The starting design was a nanobody set against a helical face of its target, a type II toxin-antitoxin system RelE/ParE family toxin from Bacteroidia.

Target sequence: MAKFKIEWSVEARSDLMYILEFYIKQNGTVTYSIKLNSEINKSIRLLSKNPYLGILTDYDSIRTFIRGDYQIIYEIFDQLILIIMIWDCRRNPKDKVIDKRIQ

Starting nanobody: QVQLQESGGGLVQAGGSLRLSCAASGSSSIILITGWYRQAPGKQRELLASILNLGTAKYADSVKDRFTISRDNAKNTVYLQINSLKPEDTAVYYCNSLVLREGGEVEDYWGQGTQVTVSS

Folding the sequences together gives this model.
Amino acid sequence: MAKFKIEWSVEARSDLMYILEFYIKQNGTVTYSIKLNSEINKSIRLLSKNPYLGILTDYDSIRTFIRGDYQIIYEIFDQLILIIMIWDCRRNPKDKVIDKRIQ
Amino acid sequence: QVQLQESGGGLVQAGGSLRLSCAASGSSSIILITGWYRQAPGKQRELLASILNLGTAKYADSVKDRFTISRDNAKNTVYLQINSLKPEDTAVYYCNSLVLREGGEVEDYWGQGTQVTVSS
């Protein structure tokens, strides 16, 4: 099967770092954050092989893949997936502003 | 490929101070947490302090009054200020970083260590 290339926006990498550090601070250990990072990357590898698994958003070519308490918001280009946001569903939904991530 | 290089060790009199540096080099990697450890001959390596990328620090109780960990993100460097040094602080000091690789892997990196020797 053809695999799409994966690219991360600067903002999406910052999202991931913020989430992982939040749980290190809350839990006092890295254990959950390591597990969470692994789950997110496993989902991204699944998307690289199955780019249309995510649910379409109101924005053309932008999809959301939901796994547990996290969403991966991504855009599909020709043979490329751009990760534009990692969203922790336990955060204030007012902070989920996809429009600011699109160019 | 993250490389860590410690520096700032040396010989110092009791009551003195040193600032140790852990400079990280490499690309395409995000450092999640950096810790300073020490190991005296015949002893287990012990964690002294750790710092997250956003600046939250934690300290071992044995050193929290004398040691300060800090970071300079512009220089990609983590510091350990070690004050009021005692002969018991004599050890090789190591930094360790837990790194998120571009492919999503999580890896530990260790520096080679810097010797601190505290004379009476």
């Amino acid at each position: 099967m053809a695999k799409f290339k994966i690219e991360w926006s600067v903002e999406a990498r910052s999202d991931l770092m913020y989430i992982l550090e939040f749980y290190i601070k809350q839990n006092g250990t890295v254990t959950y954050s390591i597990k969470l990072n692994s789950e997110i990357n496993k989902s991204i590898r699944l998307l690289s092989k199955n780019p249309y698994l995510g649910i379409l958003t109101d924005y053309d070519s932008i999809r959301t893949f939901i796994r547990g308490d996290y969403q991966i918001i991504y855009e599909i280009f020709d043979q490329l997936i751009l990760i534009i946001m990692i969203w922790d569903c336990r955060r204030n939904p007012k902070d989920k502003v996809i429009d600011k991530r699109i160019q | 490929q993250v490389q860590l290089q410690e520096s700032g060790g040396g010989l110092v009199q009791a009551g003195g101070s040193l600032r140790l540096s852990c400079a990280a080099s490499g690309s395409s990697s995000i450092i999640l947490i950096t810790g300073w450890y020490r190991q005296a001959p015949g002893k287990q390596r012990e964690l002294l302090a750790s710092i997250l990328n956003l600046g939250t620090a934690k300290y071992a109780d044995s050193v929290k009054d004398r040691f300060t960990i800090s970071r300079d993100n512009a220089k990609n460097t983590v510091y350990l200020q070690i004050n009021s040094l005692k002969p018991e602080d004599t050890a090789v000091y190591y930094c360790n970083s837990l790194v998120l690789r571009e492919g999503g892997e999580v890896e530990d990196y260790w520096g080679q260590g810097t010797q601190v020797t505290v004379s009476s």

Numbering is sequential along each chain, not by an antibody scheme. CDR1 lay on the target's Met17 and Ile24, CDR2 on its Met17, Glu21, Ile24 and Lys25, and CDR3 on its Val30, Ile34 and Asn37. All structures and binding effects here were computed predictions, not measurements. Each variant carried nanobody mutations and was compared with the parent, the best design up to then.

I30V+K58S+L100T+E102G changed Ile30, which rested on target Met17, and Leu100, on target Asn37; Lys58 and Glu102 only grazed the target. Under these mutations, predicted binding was worse. No reliable pose emerged, though shortening two hydrophobic side chains may have loosened the fit.

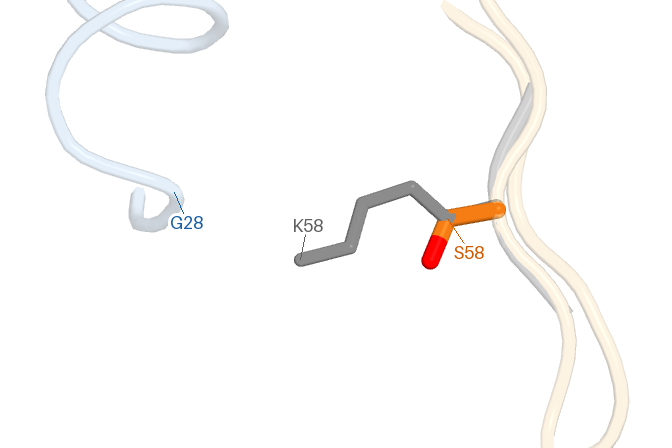
K58S near target Gly28, overlaid on the parent's pose, with the old side chain gray, the new one orange and target residues blue. Here and below, any dashes link polar atoms that lie close in one sampled model; some don't hold up in repeat predictions, and the text doesn't count them.

L52K+G104Y replaced a CDR2 leucine lying across target Glu21, Ile24 and Lys25, and a CDR3 glycine whose backbone hydrogen-bonded to target Asn37. The computed guess was that the pair weakened binding greatly. Its placement was uncertain; a positive charge beside the target's Lys25, or a ring replacing glycine, could have been responsible.

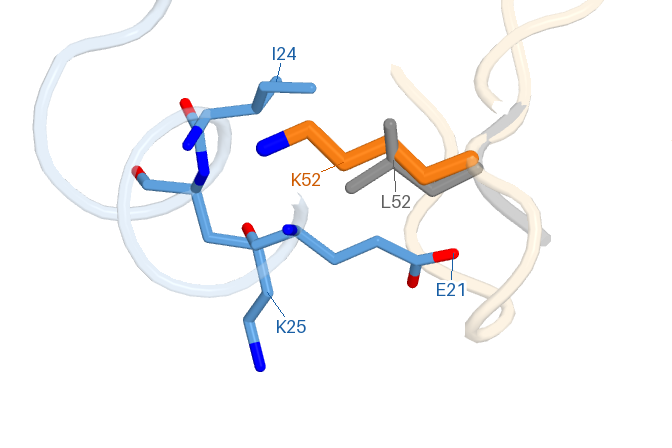
L52K overlaid on the parent's pose, with target Glu21, Ile24 and Lys25.

N53D+L54M+L98P+V106I altered Asn53 and Leu54, both hydrogen-bonded to target Glu21, and Leu98 and Val106, which shared target Ile34. As far as predicted binding went, the set was detrimental. It had no dependable pose. Aspartate might have repelled the glutamate, and proline might have distorted CDR3.

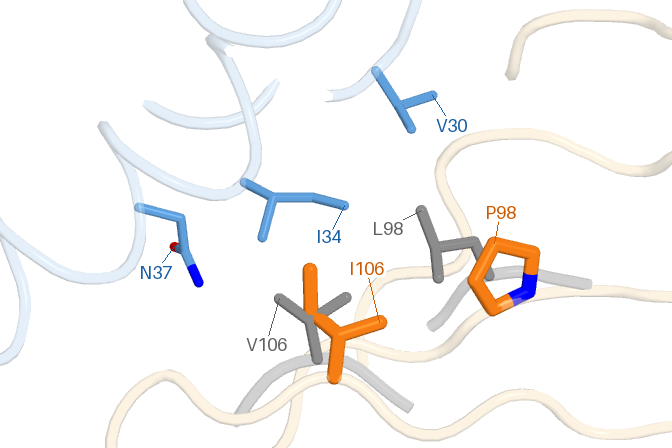
V106I+L98P overlaid on the parent's pose, with target Val30, Ile34 and Asn37.

I33L+K58R+L100V+E102R changed Leu100, on target Asn37, and three residues that brushed the target's Val30, Gly28 and Arg13. Binding was predicted to be worse. With no trustworthy pose, the cause remained unclear, though Leu100 had again been shortened.

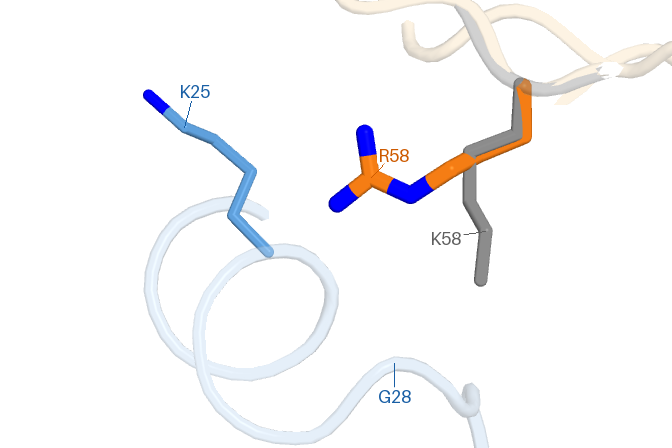
K58R overlaid on the parent's pose, with target Lys25 and Gly28.

T56S+R101D trimmed Thr56, which touched target Lys25, and reversed the charge of Arg101, which had no stable contact. The prediction was much stronger binding, and this variant became the parent. Ser56 still touched Lys25. The backbones of Asp101 and Leu100 now hydrogen-bonded to target Arg13, while Leu100 reached target Leu16 and Ile33 reached target Ile24. Removing a positive charge near Arg13 plausibly let CDR3 settle, although neither mutation was tried alone.

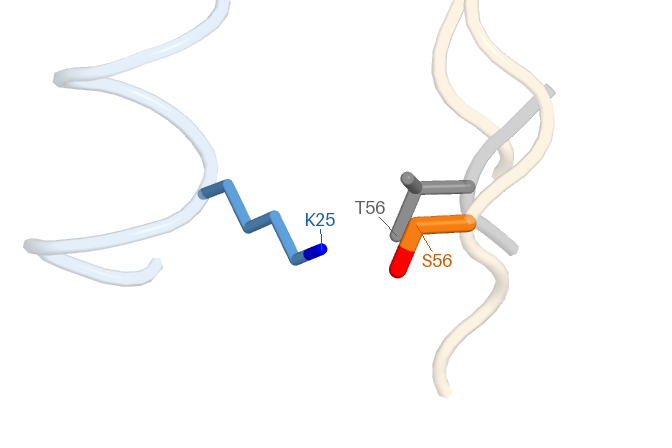
T56S beside target Lys25.

S28T+L100R+D101N+G104R changed all three of Ser28, Leu100 and Asp101 around target Arg13, along with Gly104, whose backbone now bonded to target Asn37 and Asn41. For predicted binding, this was strongly detrimental. The pose was unreliable. Two new arginines probably suited neither the target's Arg13 nor its greasy Leu16 and Met17.

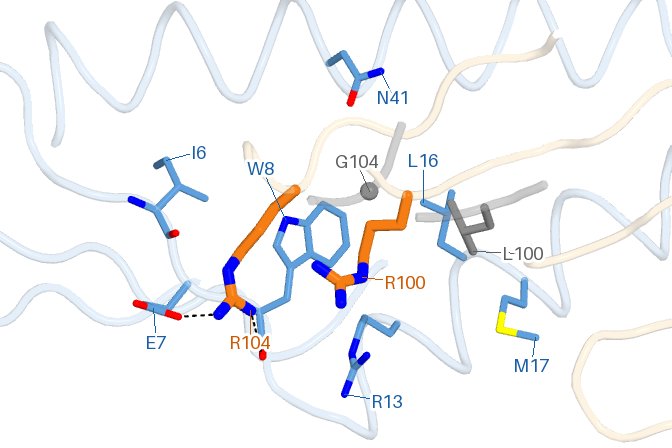
L100R+G104R with target residues including Trp8, Arg13, Leu16, Met17 and Asn41.

S29D+L52F+G104E+V106G replaced Ser29, at the fringe of target Arg13, Leu52, on the target's Glu21 patch, and Gly104 and Val106, both bonded to target Asn37. Under these mutations, modelled binding was far worse. Phe52 kept the leucine's partners, but Glu104 and Gly106 lost their hydrogen bonds, and Leu100 left Arg13 and Leu16. This suggested that CDR3 had come loose.

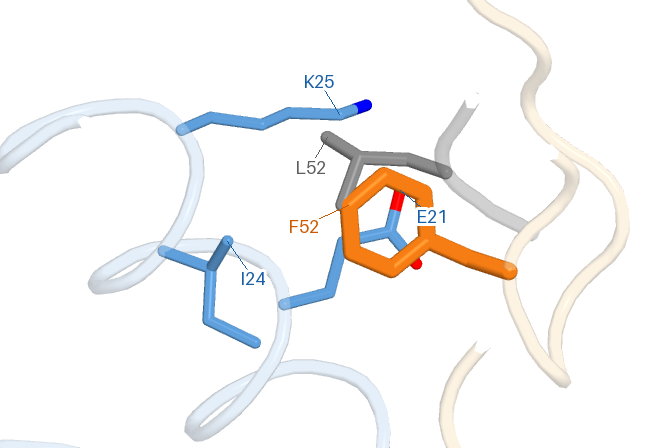
L52F against target Glu21, Ile24 and Lys25.

A57T+L98F changed Ala57, which had no regular contact, and Leu98, on target Val30 and Ile34. The computed guess was that binding stayed about the same. Phe98 took over both contacts while Val106 slipped off Ile34, so the ring apparently fitted without a net gain.

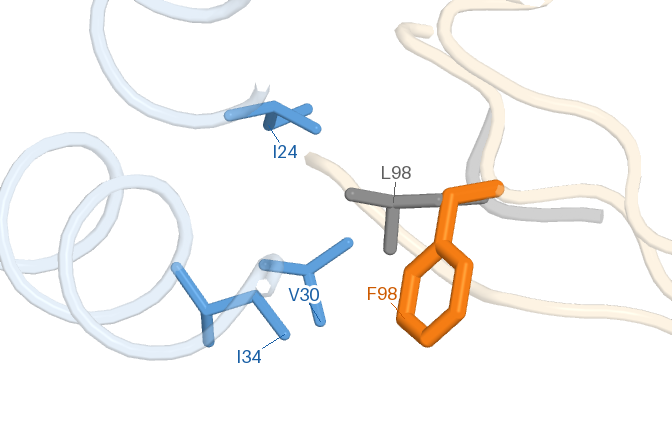
L98F with target Ile24, Val30 and Ile34.

S28Y+S29R+L52M+L54G changed two serines skimming target Arg13 and two leucines flanking target Glu21, with Leu54 also on target Tyr18. As far as binding went, the predicted effect was very harmful. No pose could be trusted. Arg29 may have repelled Arg13, or methionine may have been a poor substitute for Leu52.

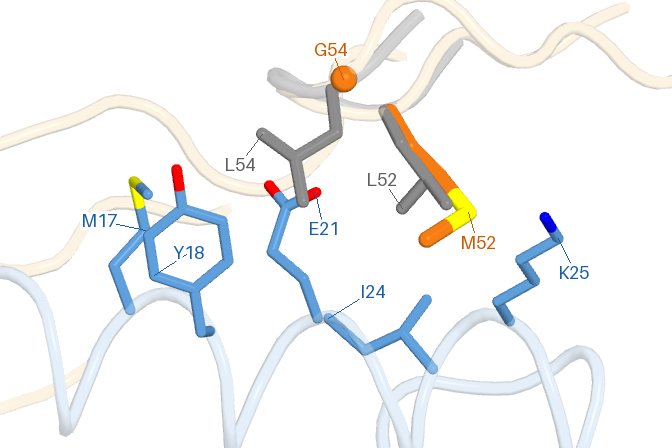
L52M+L54G overlaid on the parent's pose, with target Met17, Tyr18, Glu21, Ile24 and Lys25.

I31Y+L32I+L100V+D101S altered Ile31, marginally on target Glu21, Leu32, on target Met17, Leu20 and Glu21, and both CDR3 residues bonded to target Arg13. Predicted binding was far worse. The placement was doubtful, but valine was possibly too short for Leu100's site on target Leu16 and Met17.

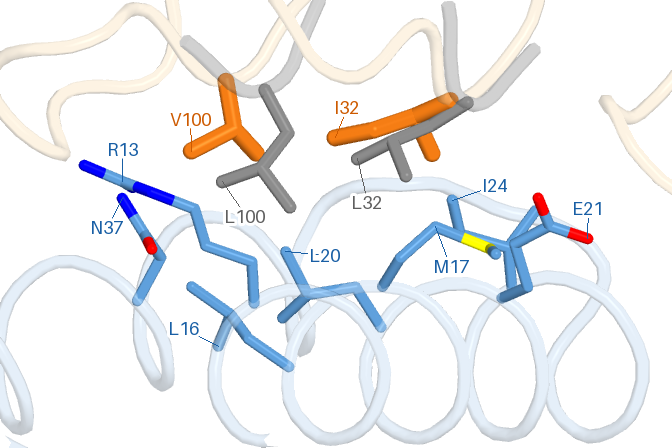
L32I+L100V with target residues including Arg13, Leu16, Met17, Leu20 and Glu21.

S28N+L32I+D101N+E105Q changed Ser28 and Asp101 at target Arg13, Leu32 beside target Met17, and Glu105, which formed a salt bridge with target Arg45. The expectation was essentially unchanged binding. Ile32 let go of Met17 and Gln105 lost the bridge, while the backbones of Asn28 and Asn101 bonded to Arg13. Position 101 therefore seemed not to require a negative charge.

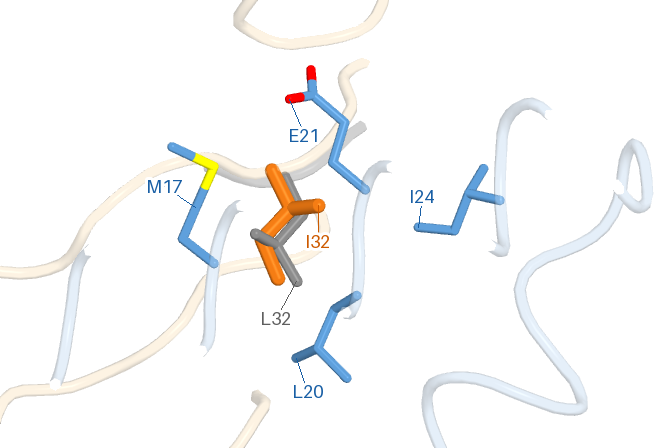
L32I with target Met17, Leu20, Glu21 and Ile24.

I31G+L52P+L98N+G103R replaced the peripheral Ile31, the leucines on target Ile24 and Ile34, and Gly103, whose backbone bonded to target Trp8. For predicted binding, the set was severely detrimental. It gave no reliable pose. Proline and asparagine probably stripped away hydrophobic packing in separate loops.

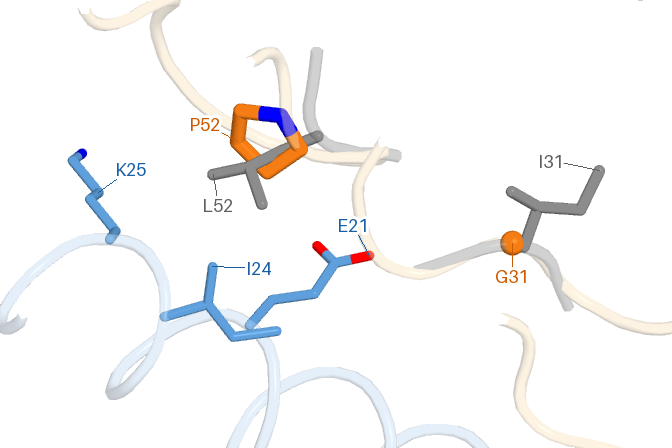
L52P+I31G with target Glu21, Ile24 and Lys25.

I30L+G104N changed Ile30, on target Arg13 and Met17, and Gly104, bonded to target Asn37 and Asn41. Under this pair, predicted binding was worse. Both positions kept those contacts, and Asn104 added the target's Trp8, Arg13 and Leu16. However, Gly103 lost its bond to Trp8 and Val106 left target Ile34, so accommodating the side chain may have displaced its neighbors.

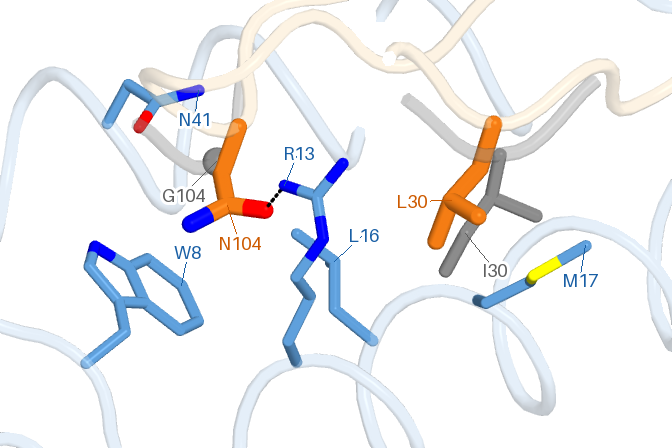
G104N+I30L with target Trp8, Arg13, Leu16, Met17 and Asn41.

S28N+L54G+L98F+E105Q altered Ser28 near target Arg13, Leu54 on target Tyr18 and Glu21, Leu98 on target Val30 and Ile34, and Glu105, paired with target Arg45. The computed guess was little change in binding. Gly54 kept the backbone bond to Glu21, Asn28 gained one to Arg13, and Phe98 held the leucine's contacts. The lost Leu54 packing and salt bridge were apparently dispensable or offset.

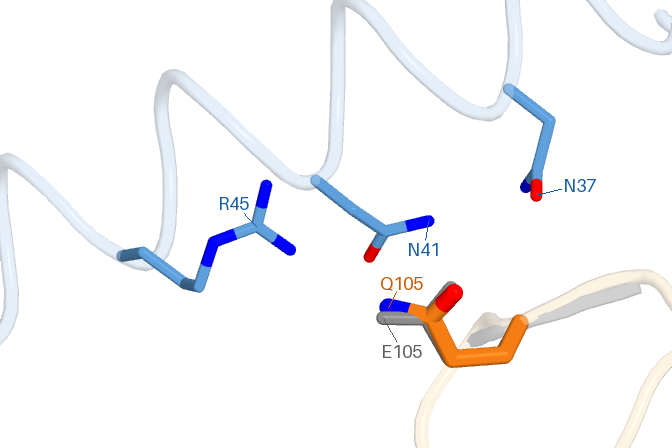
E105Q with target Asn37, Asn41 and Arg45.

L32P+L98T replaced the leucines on the target's Met17, Leu20 and Glu21 and on its Val30 and Ile34. As far as predicted binding went, this was highly detrimental. The pose was uncertain. Proline could have bent CDR1, and threonine was likely too small and polar for its hydrophobic partners.

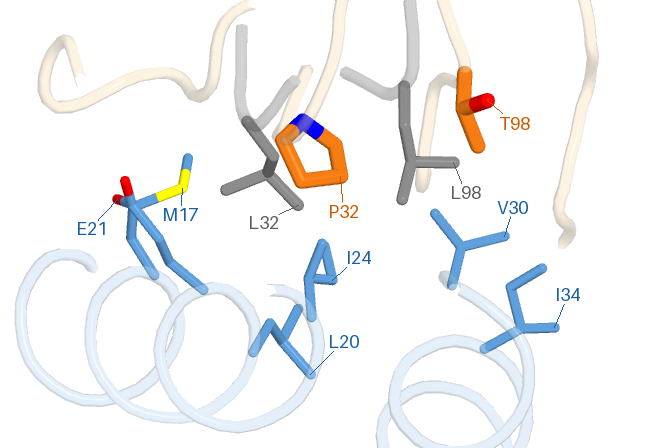
L32P+L98T with target Met17, Leu20, Glu21, Ile24, Val30 and Ile34.

L52M+L54E+D101Y+V106L changed both leucines at target Glu21, Asp101 at target Arg13, and Val106 on target Ile34 and Asn37. Modelled binding was far worse. Met52 kept its partners, Glu54 formed a salt bridge with target Lys25, and Leu106 reached target Leu20. Yet positions 54, 101 and 106 lost their backbone hydrogen bonds and Glu105 lost its salt bridge, which likely outweighed the additions.

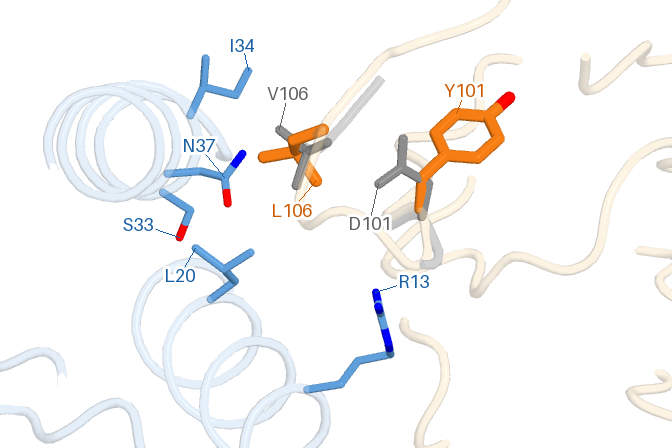
V106L+D101Y with target Arg13, Leu20, Ser33, Ile34 and Asn37.

L32I+L98F+E107A+D108T changed Leu32, on target Met17, Leu20 and Glu21, Leu98, on target Val30 and Ile34, and two acidic residues without lasting contacts. The prediction was stronger binding, and this variant became the parent. Phe98 now also covered target Ile24 and Ser33, and Asn53 touched Met17 as Ile32 left it. Broader ring packing may have helped, but L32I and L98F had each appeared in neutral variants, so no single mutation could be credited.

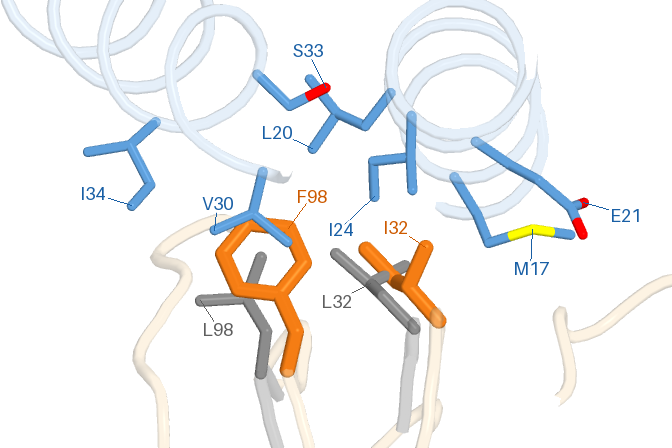
L32I+L98F with target Met17, Leu20, Glu21, Ile24, Val30, Ser33 and Ile34.

S28Y+L100V replaced two residues whose backbones now bonded to target Arg13, with Leu100 also lying on target Leu16 and Met17. For predicted binding, the pair was strongly detrimental. Both bonds and the leucine's packing vanished, and although Ser29 picked up Arg13, Phe98 lost target Ile24. Valine probably could not fill the site, though the tyrosine may have contributed.

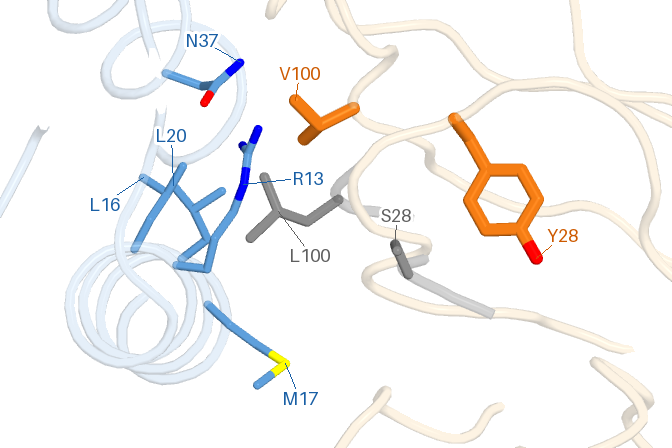
L100V+S28Y with target Arg13, Leu16, Met17, Leu20 and Asn37.

The best design carried L32I+T56S+L98F+R101D+E107A+D108T. It had a confidently modelled interface and was predicted to bind far better than the start.

Final nanobody: QVQLQESGGGLVQAGGSLRLSCAASGSSSIIIITGWYRQAPGKQRELLASILNLGSAKYADSVKDRFTISRDNAKNTVYLQINSLKPEDTAVYYCNSFVLDEGGEVATYWGQGTQVTVSS

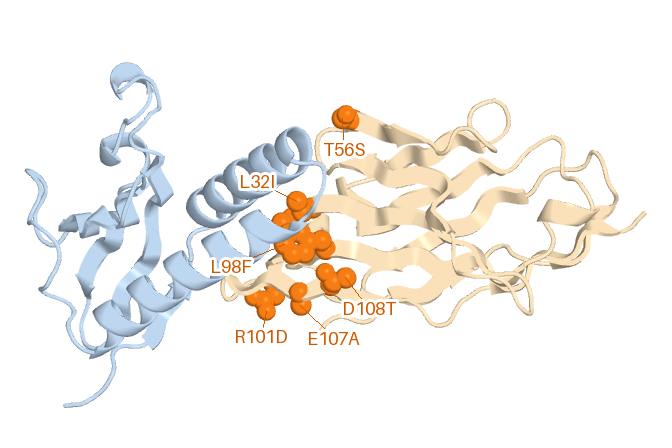
The final complex, with the target pale blue, the nanobody pale orange and side chains that differ from the start as orange spheres.

Overall, the predictions favored hydrophobic side chains along the target's helical face: Leu100 on its Leu16 and Met17, Ile30 on Met17, Ile32 on Leu20, Leu52 on Ile24, and Phe98 and Val106 around Ile34. Every variant replacing Ile30, Leu52, Leu100, Gly104 or Val106 fared worse, though always alongside other mutations. Position 98 appeared to need a large nonpolar residue.

The favored hydrogen bonds came from the nanobody's backbone: positions 28, 100 and 101 to target Arg13, 53 and 54 to Glu21, Gly103 to Trp8, and Gly104 and Val106 to Asn37. Aspartate or asparagine suited position 101, while the Glu105 salt bridge seemed optional. The predictions argued against added positive charge near the target's Arg13, prolines at packing positions, and side chains in place of the CDR3 glycines.